# Substitutions in a nanobody designed against a Chloroflexota ester cyclase

Target, an ester cyclase from a Chloroflexota bacterium: MKKPIEDNLHLNVNVLDAYLYYALHSYPMASHEGDQHMRESTWETNKVLLLQLFEQAIHRGNLAIVDEIFSNDFLDHSTPGQPAGPQGVKDYFISIRTGFPDMRVAIDDIIAEGDRVVVRTTWHGTHQGTYEGVPPTGRQAARTLIQIFRIRDGRIVEEWNEGGGLLDSVQKDSR

Starting nanobody, numbered sequentially along the chain: DVQLQASGGGSVQAGGSLRLSCVASQNIFSKALSGWYRQVPGSQRERVALILLDRTAYAGSVEGRFTISRDNAKNSIYLQMNNLKPEDSAVYYCRAVFPREYWGQGTQVTVSS

The two are predicted to dock like this:
């Protein structure tokens, strides 16, 4: 019953409950001052930023979080044509929520090292609005995504990502 | 930037109660991973109680006796400590994480047997 949860939050339980359980039952905080404590604190801070991003922007529709945690110079290197800065990110989340108003993101892994966080996520929603020019089909959509974020001074400055398209699963489900 | 001020410590006899408060200079607890931690001199700081959004978690040694709560209107979190034991004696610190780590100054809790 008291077995620690893995450092990566990839359980099917409520992500917040799993993270709190892990945070509470992880190893003792670093005992020496200086570099080790600063590194561990930075990793925890960076993970909380990503938890808040998905919870606020996707699950709760609070896009103001994007202005709080993204740099004005933010670049998504994997999305050519997306405007730099927070507005491009907000437009992307608006498009997702328009196409899939019930979209949920499960965090399968979250790994922090240095100034980077890697998240592996599974996205689920119902195609109920126009998305990427395709009218709603009413079908379930799912994808997996791996995102790498670089964080400087408490703000996300860069992203790289790889994963499947949401409309790919809609075509598969239509069969 | 953001300042956290912890208060409410003191001396009580075993079986007694105390309520700790932590006030932030800005609205931070609504989004932060927040909580109470304690440290006895010569030991590592241990996690006591955590709150994130509408969820809470407690160390086994305090579950059922301690309650963490948050009042966003007052920019505060609290720790209600009931049925205190001598082993609960420590300096208690509040912490908030978002967008960075913030610590309050400690408040001493001393429980005499």
């Amino acid at each position: 019953m008291k077995k620690p949860i893995e450092d990566n939050l990839h359980l099917n339980v409520n992500v917040l409950d799993a993270y709190l359980y892990y945070a509470l039952h992880s190893y003792p905080m670093a005992s020496h001052e200086g570099d080790q404590h600063m590194r561990e604190s930075t990793w925890e801070t960076n993970k909380v930023l990503l938890l808040q991003l998905f919870e606020q922007a996707i699950h709760r529709g609070n896009l103001a979080i994007v202005d709080e945690i993204f740099s004005n110079d933010f670049l998504d290197h994997s999305t050519p044509g997306q405007p730099a800065g927070p507005q491009g990110v907000k437009d992307y989340f608006i498009s997702i929520r328009t196409g899939f108003p019930d979209m949920r993101v499960a965090i399968d892994d979250i790994i922090a090292e240095g100034d980077r966080v890697v998240v592996r996520t599974t996205w689920h929603g119902t195609h109920q609005g126009t998305y990427e020019g395709v009218p709603p089909t009413g079908r379930q959509a799912a994808r997996t995504l791996i995102q790498i974020f670089r964080i400087r001074d408490g703000r996300i400055v860069e992203e790289w990502n790889e994963g499947g398209g949401l409309l790919d699963s809609v075509q598969k489900d239509s069969r | 930037d953001v300042q956290l001020q912890a208060s409410g410590g003191g001396s009580v006899q075993a079986g007694g109660s105390l309520r700790l408060s932590c006030v932030a200079s800005q609205n931070i607890f609504s989004k932060a991973l927040s909580g109470w931690y304690r440290q006895v001199p010569g030991s590592q700081r241990e996690r006591v109680a955590l709150i994130l959004l509408d969820r809470t978690a407690y160390a086994g040694s305090v579950e059922g006796r301690f309650t963490i709560s948050r009042d966003n209107a007052k920019n505060s979190i609290y720790l209600q400590m009931n049925n205190l034991k001598p082993e609960d004696s420590a300096v208690y610190y509040c912490r908030a994480v978002f967008p960075r780590e913030y610590w309050g100054q400690g408040t001493q809790v001393t429980v005499s047997s």

All structures were predicted, and every outcome rests on computed assessment of their interfaces rather than on measurement.

1. L52F ranked about the same as the starting design, which remained the running best. In CDR2, Leu52 had packed against target Leu16 and Leu20. The larger phenylalanine kept both and also reached target Val48, Leu51 and Gln52, while framework Gln44 lost touch with target Pro28. The wider hydrophobic contact brought no net gain.

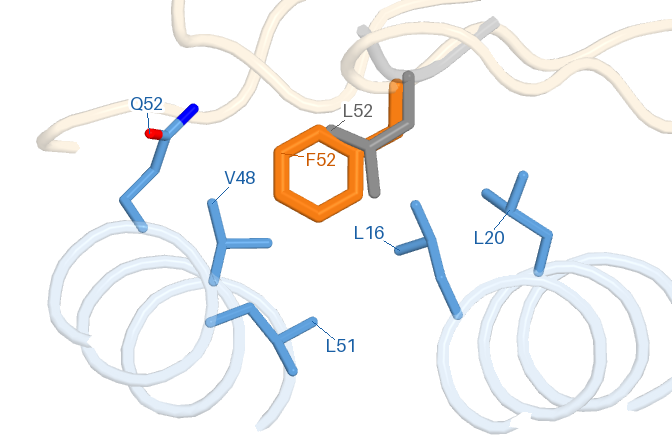
The L52F site with target Leu16, Leu20, Val48, Leu51 and Gln52, showing the old side chain in gray, the new one in orange and target residues in blue. Only one of the repeated predictions is pictured each time, with dashes for its possible hydrogen bonds; only those that persist from model to model count as bonds in the text.

2. L52F/L53I ranked better and became the running best. Phe52 made the same contacts as in the first variant. Its CDR2 neighbor Ile53 retained the leucine's packing on target Leu16 and Glu55 and added target Gln52. Since L52F alone had been neutral, the β-branched isoleucine probably supplied the gain, although it may have needed Phe52 beside it.

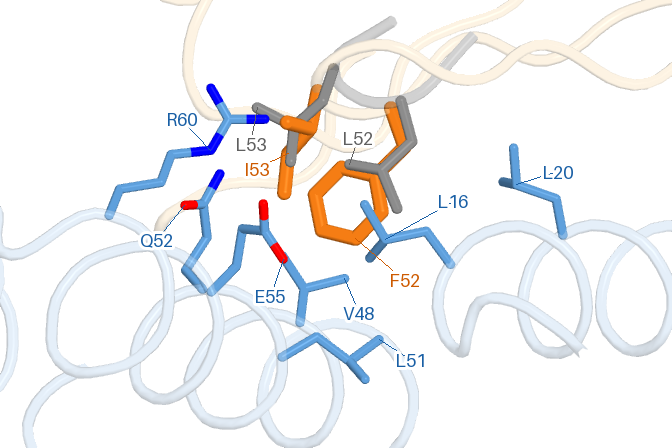
The L52F/L53I sites with target Leu16, Leu20, Val48, Leu51, Gln52 and Glu55.

3. S30D/L33I, both in CDR1, was predicted to destabilize the complex and was dropped. Asp30, like the serine, only grazed the target near Gln52. Ile33 kept the leucine's contact with target Val48 but exchanged target Glu44 for Tyr19, and binder Glu101 lost its hydrogen bond to target His37. The cost could not be assigned to either change.

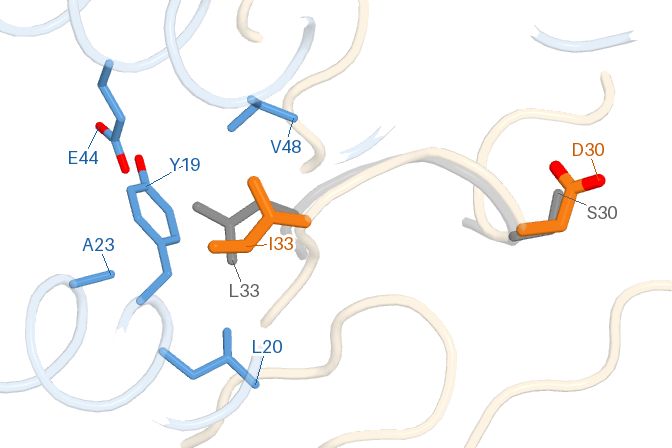
The S30D/L33I variant near target Tyr19, Leu20, Ala23, Glu44 and Val48.

4. With F52Y, the design ranked far worse, so Phe52 stayed. The tyrosine hydrogen-bonded to target Gln52 but no longer packed on Val48 or Leu51, and binder Ile53 lost its packing on target Leu16 and Gln52. Leucine had also lacked the Val48 and Leu51 contacts without penalty, so the likelier cause was a polar hydroxyl that fitted this hydrophobic patch poorly and disturbed the loop.

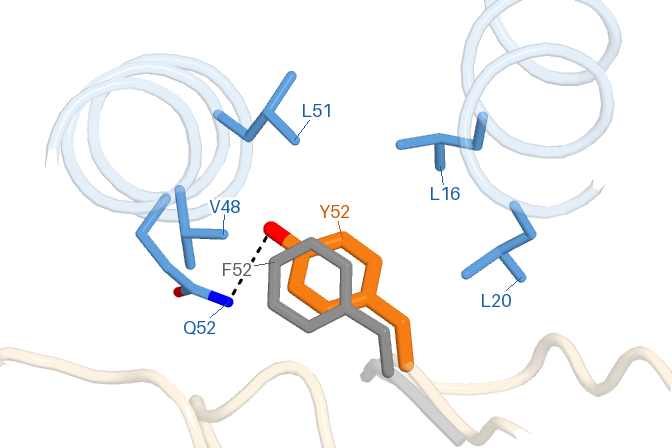
The F52Y site with target Leu16, Leu20, Val48, Leu51 and Gln52.

5. V97A was predicted to stabilize the complex and was carried forward. In CDR3, Val97 had packed on target Thr45, whereas alanine only brushed Glu44, Thr45 and Val48. The backbone of binder Pro99 gained a hydrogen bond to target Thr45, and framework Arg45 gained one to target His32. The smaller side chain may have let the loop settle more comfortably against the target helix.

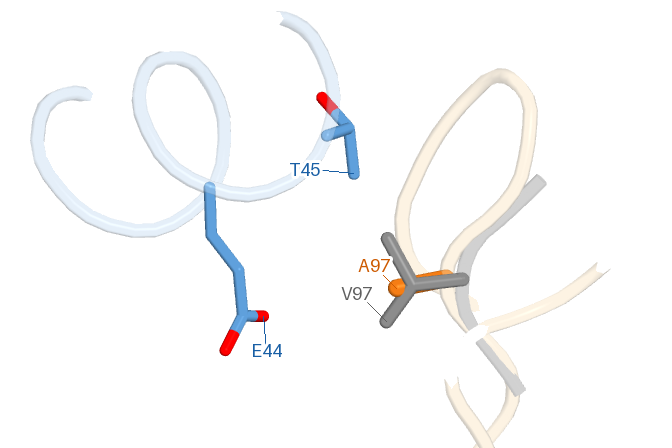
The V97A site with target Glu44 and Thr45.

6. By the model, I53F was less likely to bind, and Ile53 was retained. The ring kept the contacts with target Leu16, Gln52 and Glu55 and extended to Gln56 and Arg60, but the hydrogen bond from the binder's Pro99 backbone to target Thr45 disappeared. The added bulk reached only polar residues and may have shifted the nanobody slightly.

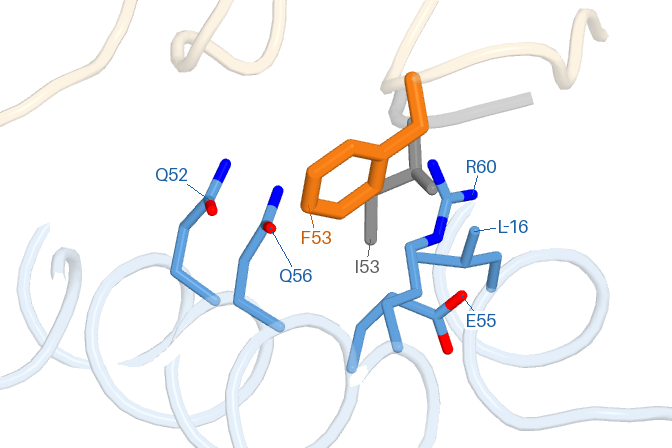
The I53F site with target Leu16, Gln52, Glu55, Gln56 and Arg60.

7. R55T/E101A ranked worse and was set aside. In CDR2, Arg55 had formed a salt bridge with target Asp17, whereas threonine merely packed on Asp17 and Leu20. In CDR3, Glu101 had hydrogen-bonded to target His37 and Ser41, which alanine could not do. Polar interactions were thus removed at two separate sites, and either loss could have mattered.

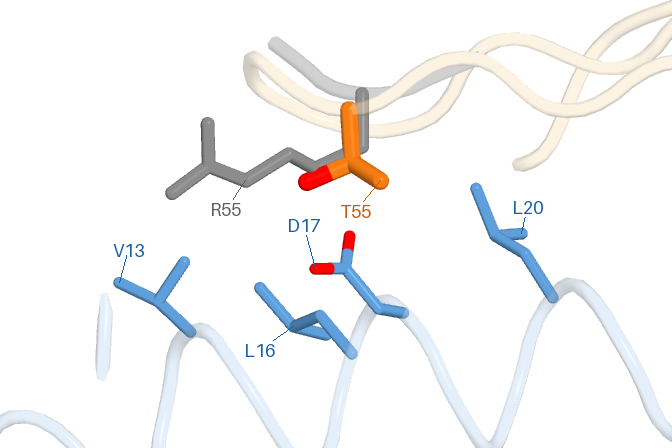
The R55T site with target Val13, Leu16, Asp17 and Leu20.

8. Y58V left the ranking essentially unchanged and was not adopted. Tyrosine and valine at this CDR2 position both made only glancing contact with target Leu24, consistent with a side chain that contributed little to the interface.

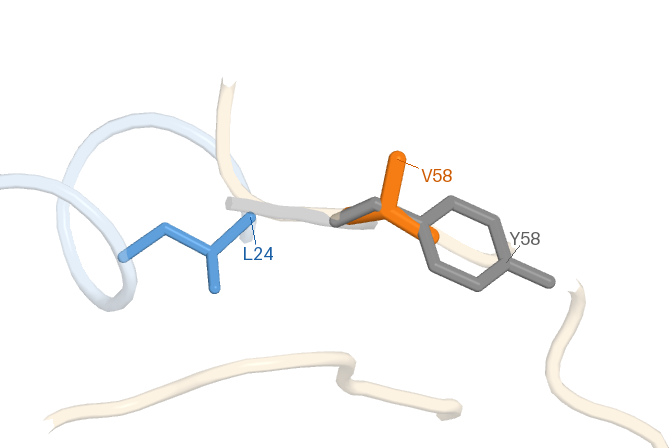
The Y58V site with target Leu24.

9. P99K made the design more likely to bind, by the model, and gave a new running best. Pro99 in CDR3 had packed on target Gly154 and made a backbone hydrogen bond to Thr45. Lysine gave up that bond, kept Gly154, and both packed on target Glu68 and hydrogen-bonded to its backbone. Binder Ser30 also gained a backbone hydrogen bond to target Gln52. These gains apparently outweighed the lost contacts and the nearby positive charge of target Arg155.

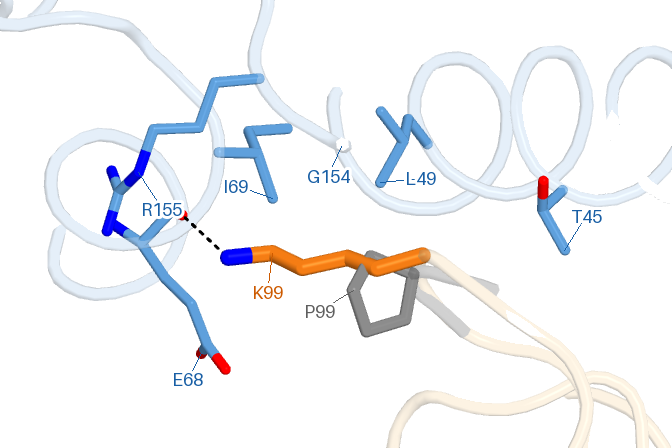
The P99K site with target Thr45, Glu68, Gly154 and Arg155.

10. L33P was predicted to destabilize the complex strongly and was rejected. Proline still touched target Val48 but traded Glu44 for Tyr19, and binder Phe98 lost target Ile69. These modest shifts hardly explained so large a fall. Proline restricts the backbone and lacks an amide hydrogen, so it may have strained the end of CDR1.

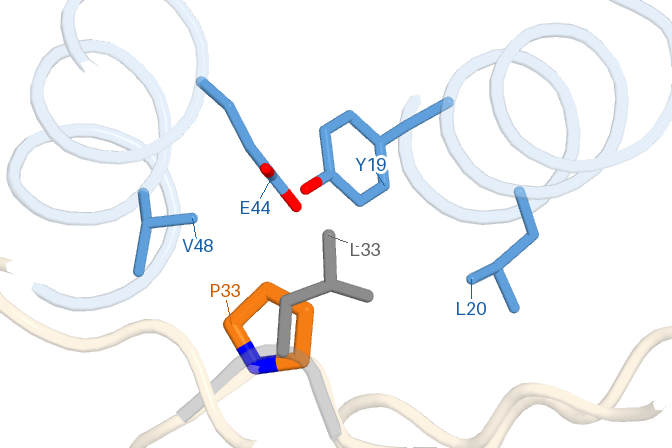
The L33P site with target Tyr19, Leu20, Glu44 and Val48.

11. K99R ranked below the running best, which kept Lys99. Arginine left target Glu68, hydrogen-bonded instead to the backbone of Asp153 and Gly154, and packed against the like-charged Arg155. Binder Phe98 also lost its contact with target Glu68. The lysine's advantage therefore seemed to depend on where its side chain reached as well as on its charge.

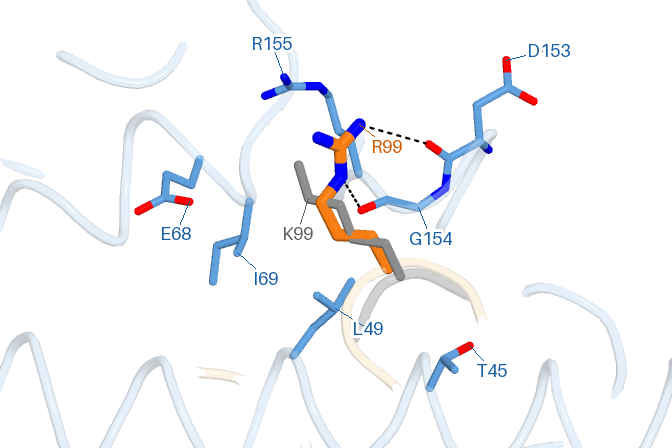
The K99R site with target Glu68, Asp153, Gly154 and Arg155.

12. A59V/R95E was far less likely to bind, by the model, and was discarded. Position 59 in CDR2 only skimmed target Leu24 before and after. Arg95 in CDR3 had packed on target Met29 and formed a salt bridge with Glu44, whereas glutamate held no stable contact. Placing an acid near target Glu44 was the more plausible cause, although the changes were not tested separately.

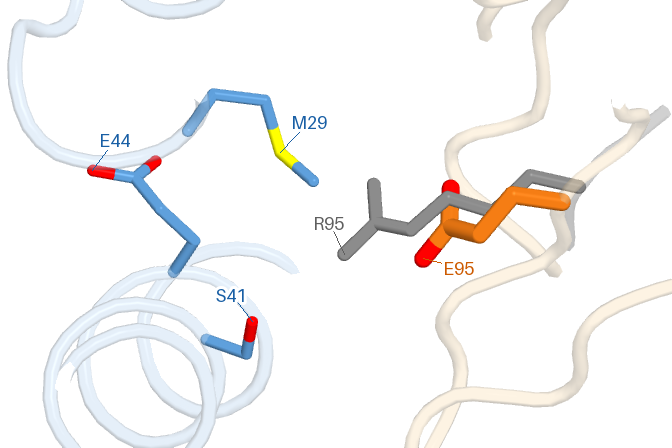
The R95E site with target Met29, Ser41 and Glu44.

13. K31F neither raised nor lowered the ranking appreciably, and Lys31 stayed. The CDR1 phenylalanine kept the backbone hydrogen bond to target Gln52 and replaced the lysine's salt bridge to Glu68 with packing on Gln52 and Ile65. Binder Lys99 took over the salt bridge to target Glu68, which may have compensated.

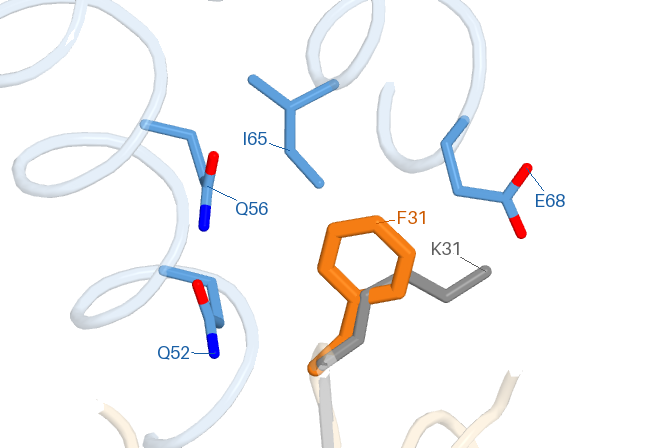
The K31F site with target Gln52, Gln56, Ile65 and Glu68.

14. R100H ranked level with the running best and was not carried forward. Both side chains at this CDR3 position made only marginal contact with target Thr45. Binder Ser30 lost its backbone hydrogen bond to target Gln52 at no evident cost.

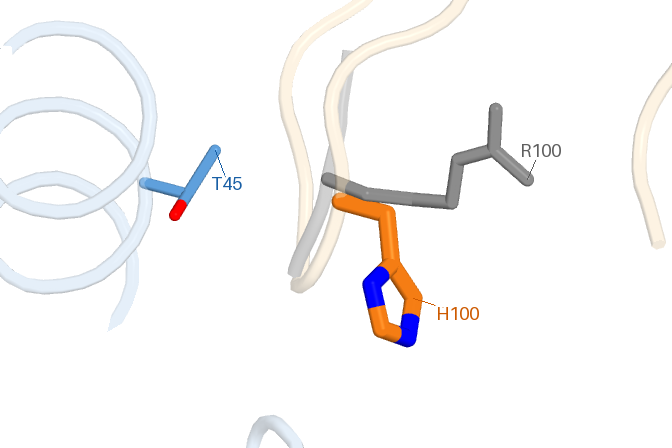
The R100H site with target Thr45.

15. For S30R/R95P, a large destabilization of the complex was predicted, and the running best stood. Arg30 lacked the serine's backbone hydrogen bond to target Gln52. Pro95 touched target Trp43 but gave up Met29 and the Glu44 salt bridge, while framework Tyr37 also lost target Met29. The Ser30 bond had been dispensable in variant 14, so suspicion fell mainly on losing Arg95, although this pair could not establish that.

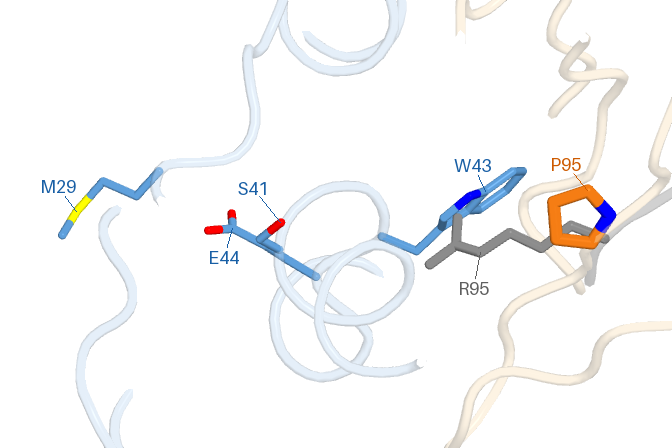
The R95P site with target Met29, Ser41, Trp43 and Glu44.

16. R55Y/K99D ranked far worse and was not kept. The model could not place this variant on the target with confidence, so its contacts were unknown. Tyrosine could not reproduce the Arg55 salt bridge to target Asp17, and aspartate put a short acidic side chain where Lys99 had reached target Glu68. Either change, or both, could have been responsible.

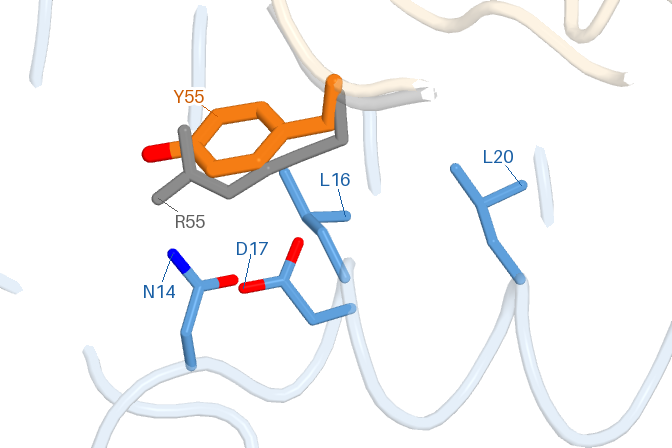
The R55Y site, with the variant overlaid on the earlier design's pose, near target Asn14, Leu16, Asp17 and Leu20.

The best design overall was variant 9, carrying L52F/L53I/V97A/P99K. It ranked far better than the start, and its interface was predicted with confidence.

Final sequence: DVQLQASGGGSVQAGGSLRLSCVASQNIFSKALSGWYRQVPGSQRERVALIFIDRTAYAGSVEGRFTISRDNAKNSIYLQMNNLKPEDSAVYYCRAAFKREYWGQGTQVTVSS

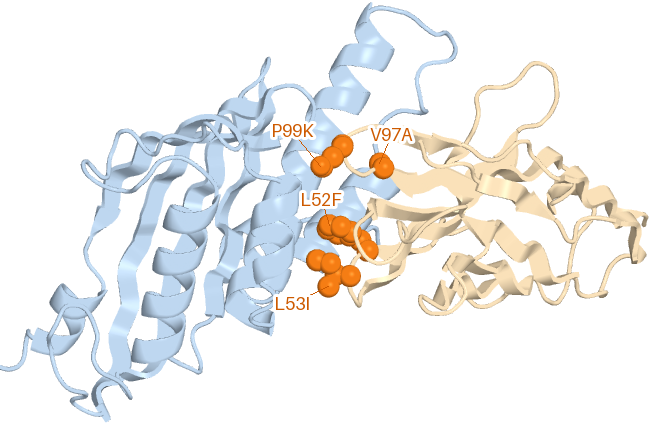
The final complex, with the target in pale blue, the nanobody in pale orange and side chains that differ from the start as orange spheres.

The predictions favored nonpolar cover of the target's helical face around Leu16, Leu20, Leu24, Val48 and Leu51, supplied by binder Leu33, Leu50, Phe52 and Ile53. In CDR3, they favored a small residue at 97 and a lysine at 99 that reached target Glu68. The best design also kept Arg55 opposite target Asp17, Arg95 opposite target Glu44 and Glu101 at target His37, although these were only ever changed in pairs. Binder Phe98 against target Leu49 and Ile69, and framework Tyr37, Arg47 and Trp103 around target Met29, contributed contacts but were never varied.

Binder positions 31, 58 and 100 tolerated the substitutions tried. The predictions disfavored tyrosine at 52, phenylalanine at 53, proline at 33, arginine at 99 and every variant that removed Arg55 or Arg95. Overall, they favored well-fitted hydrophobic side chains flanked by complementary charges, and added bulk alone brought no benefit.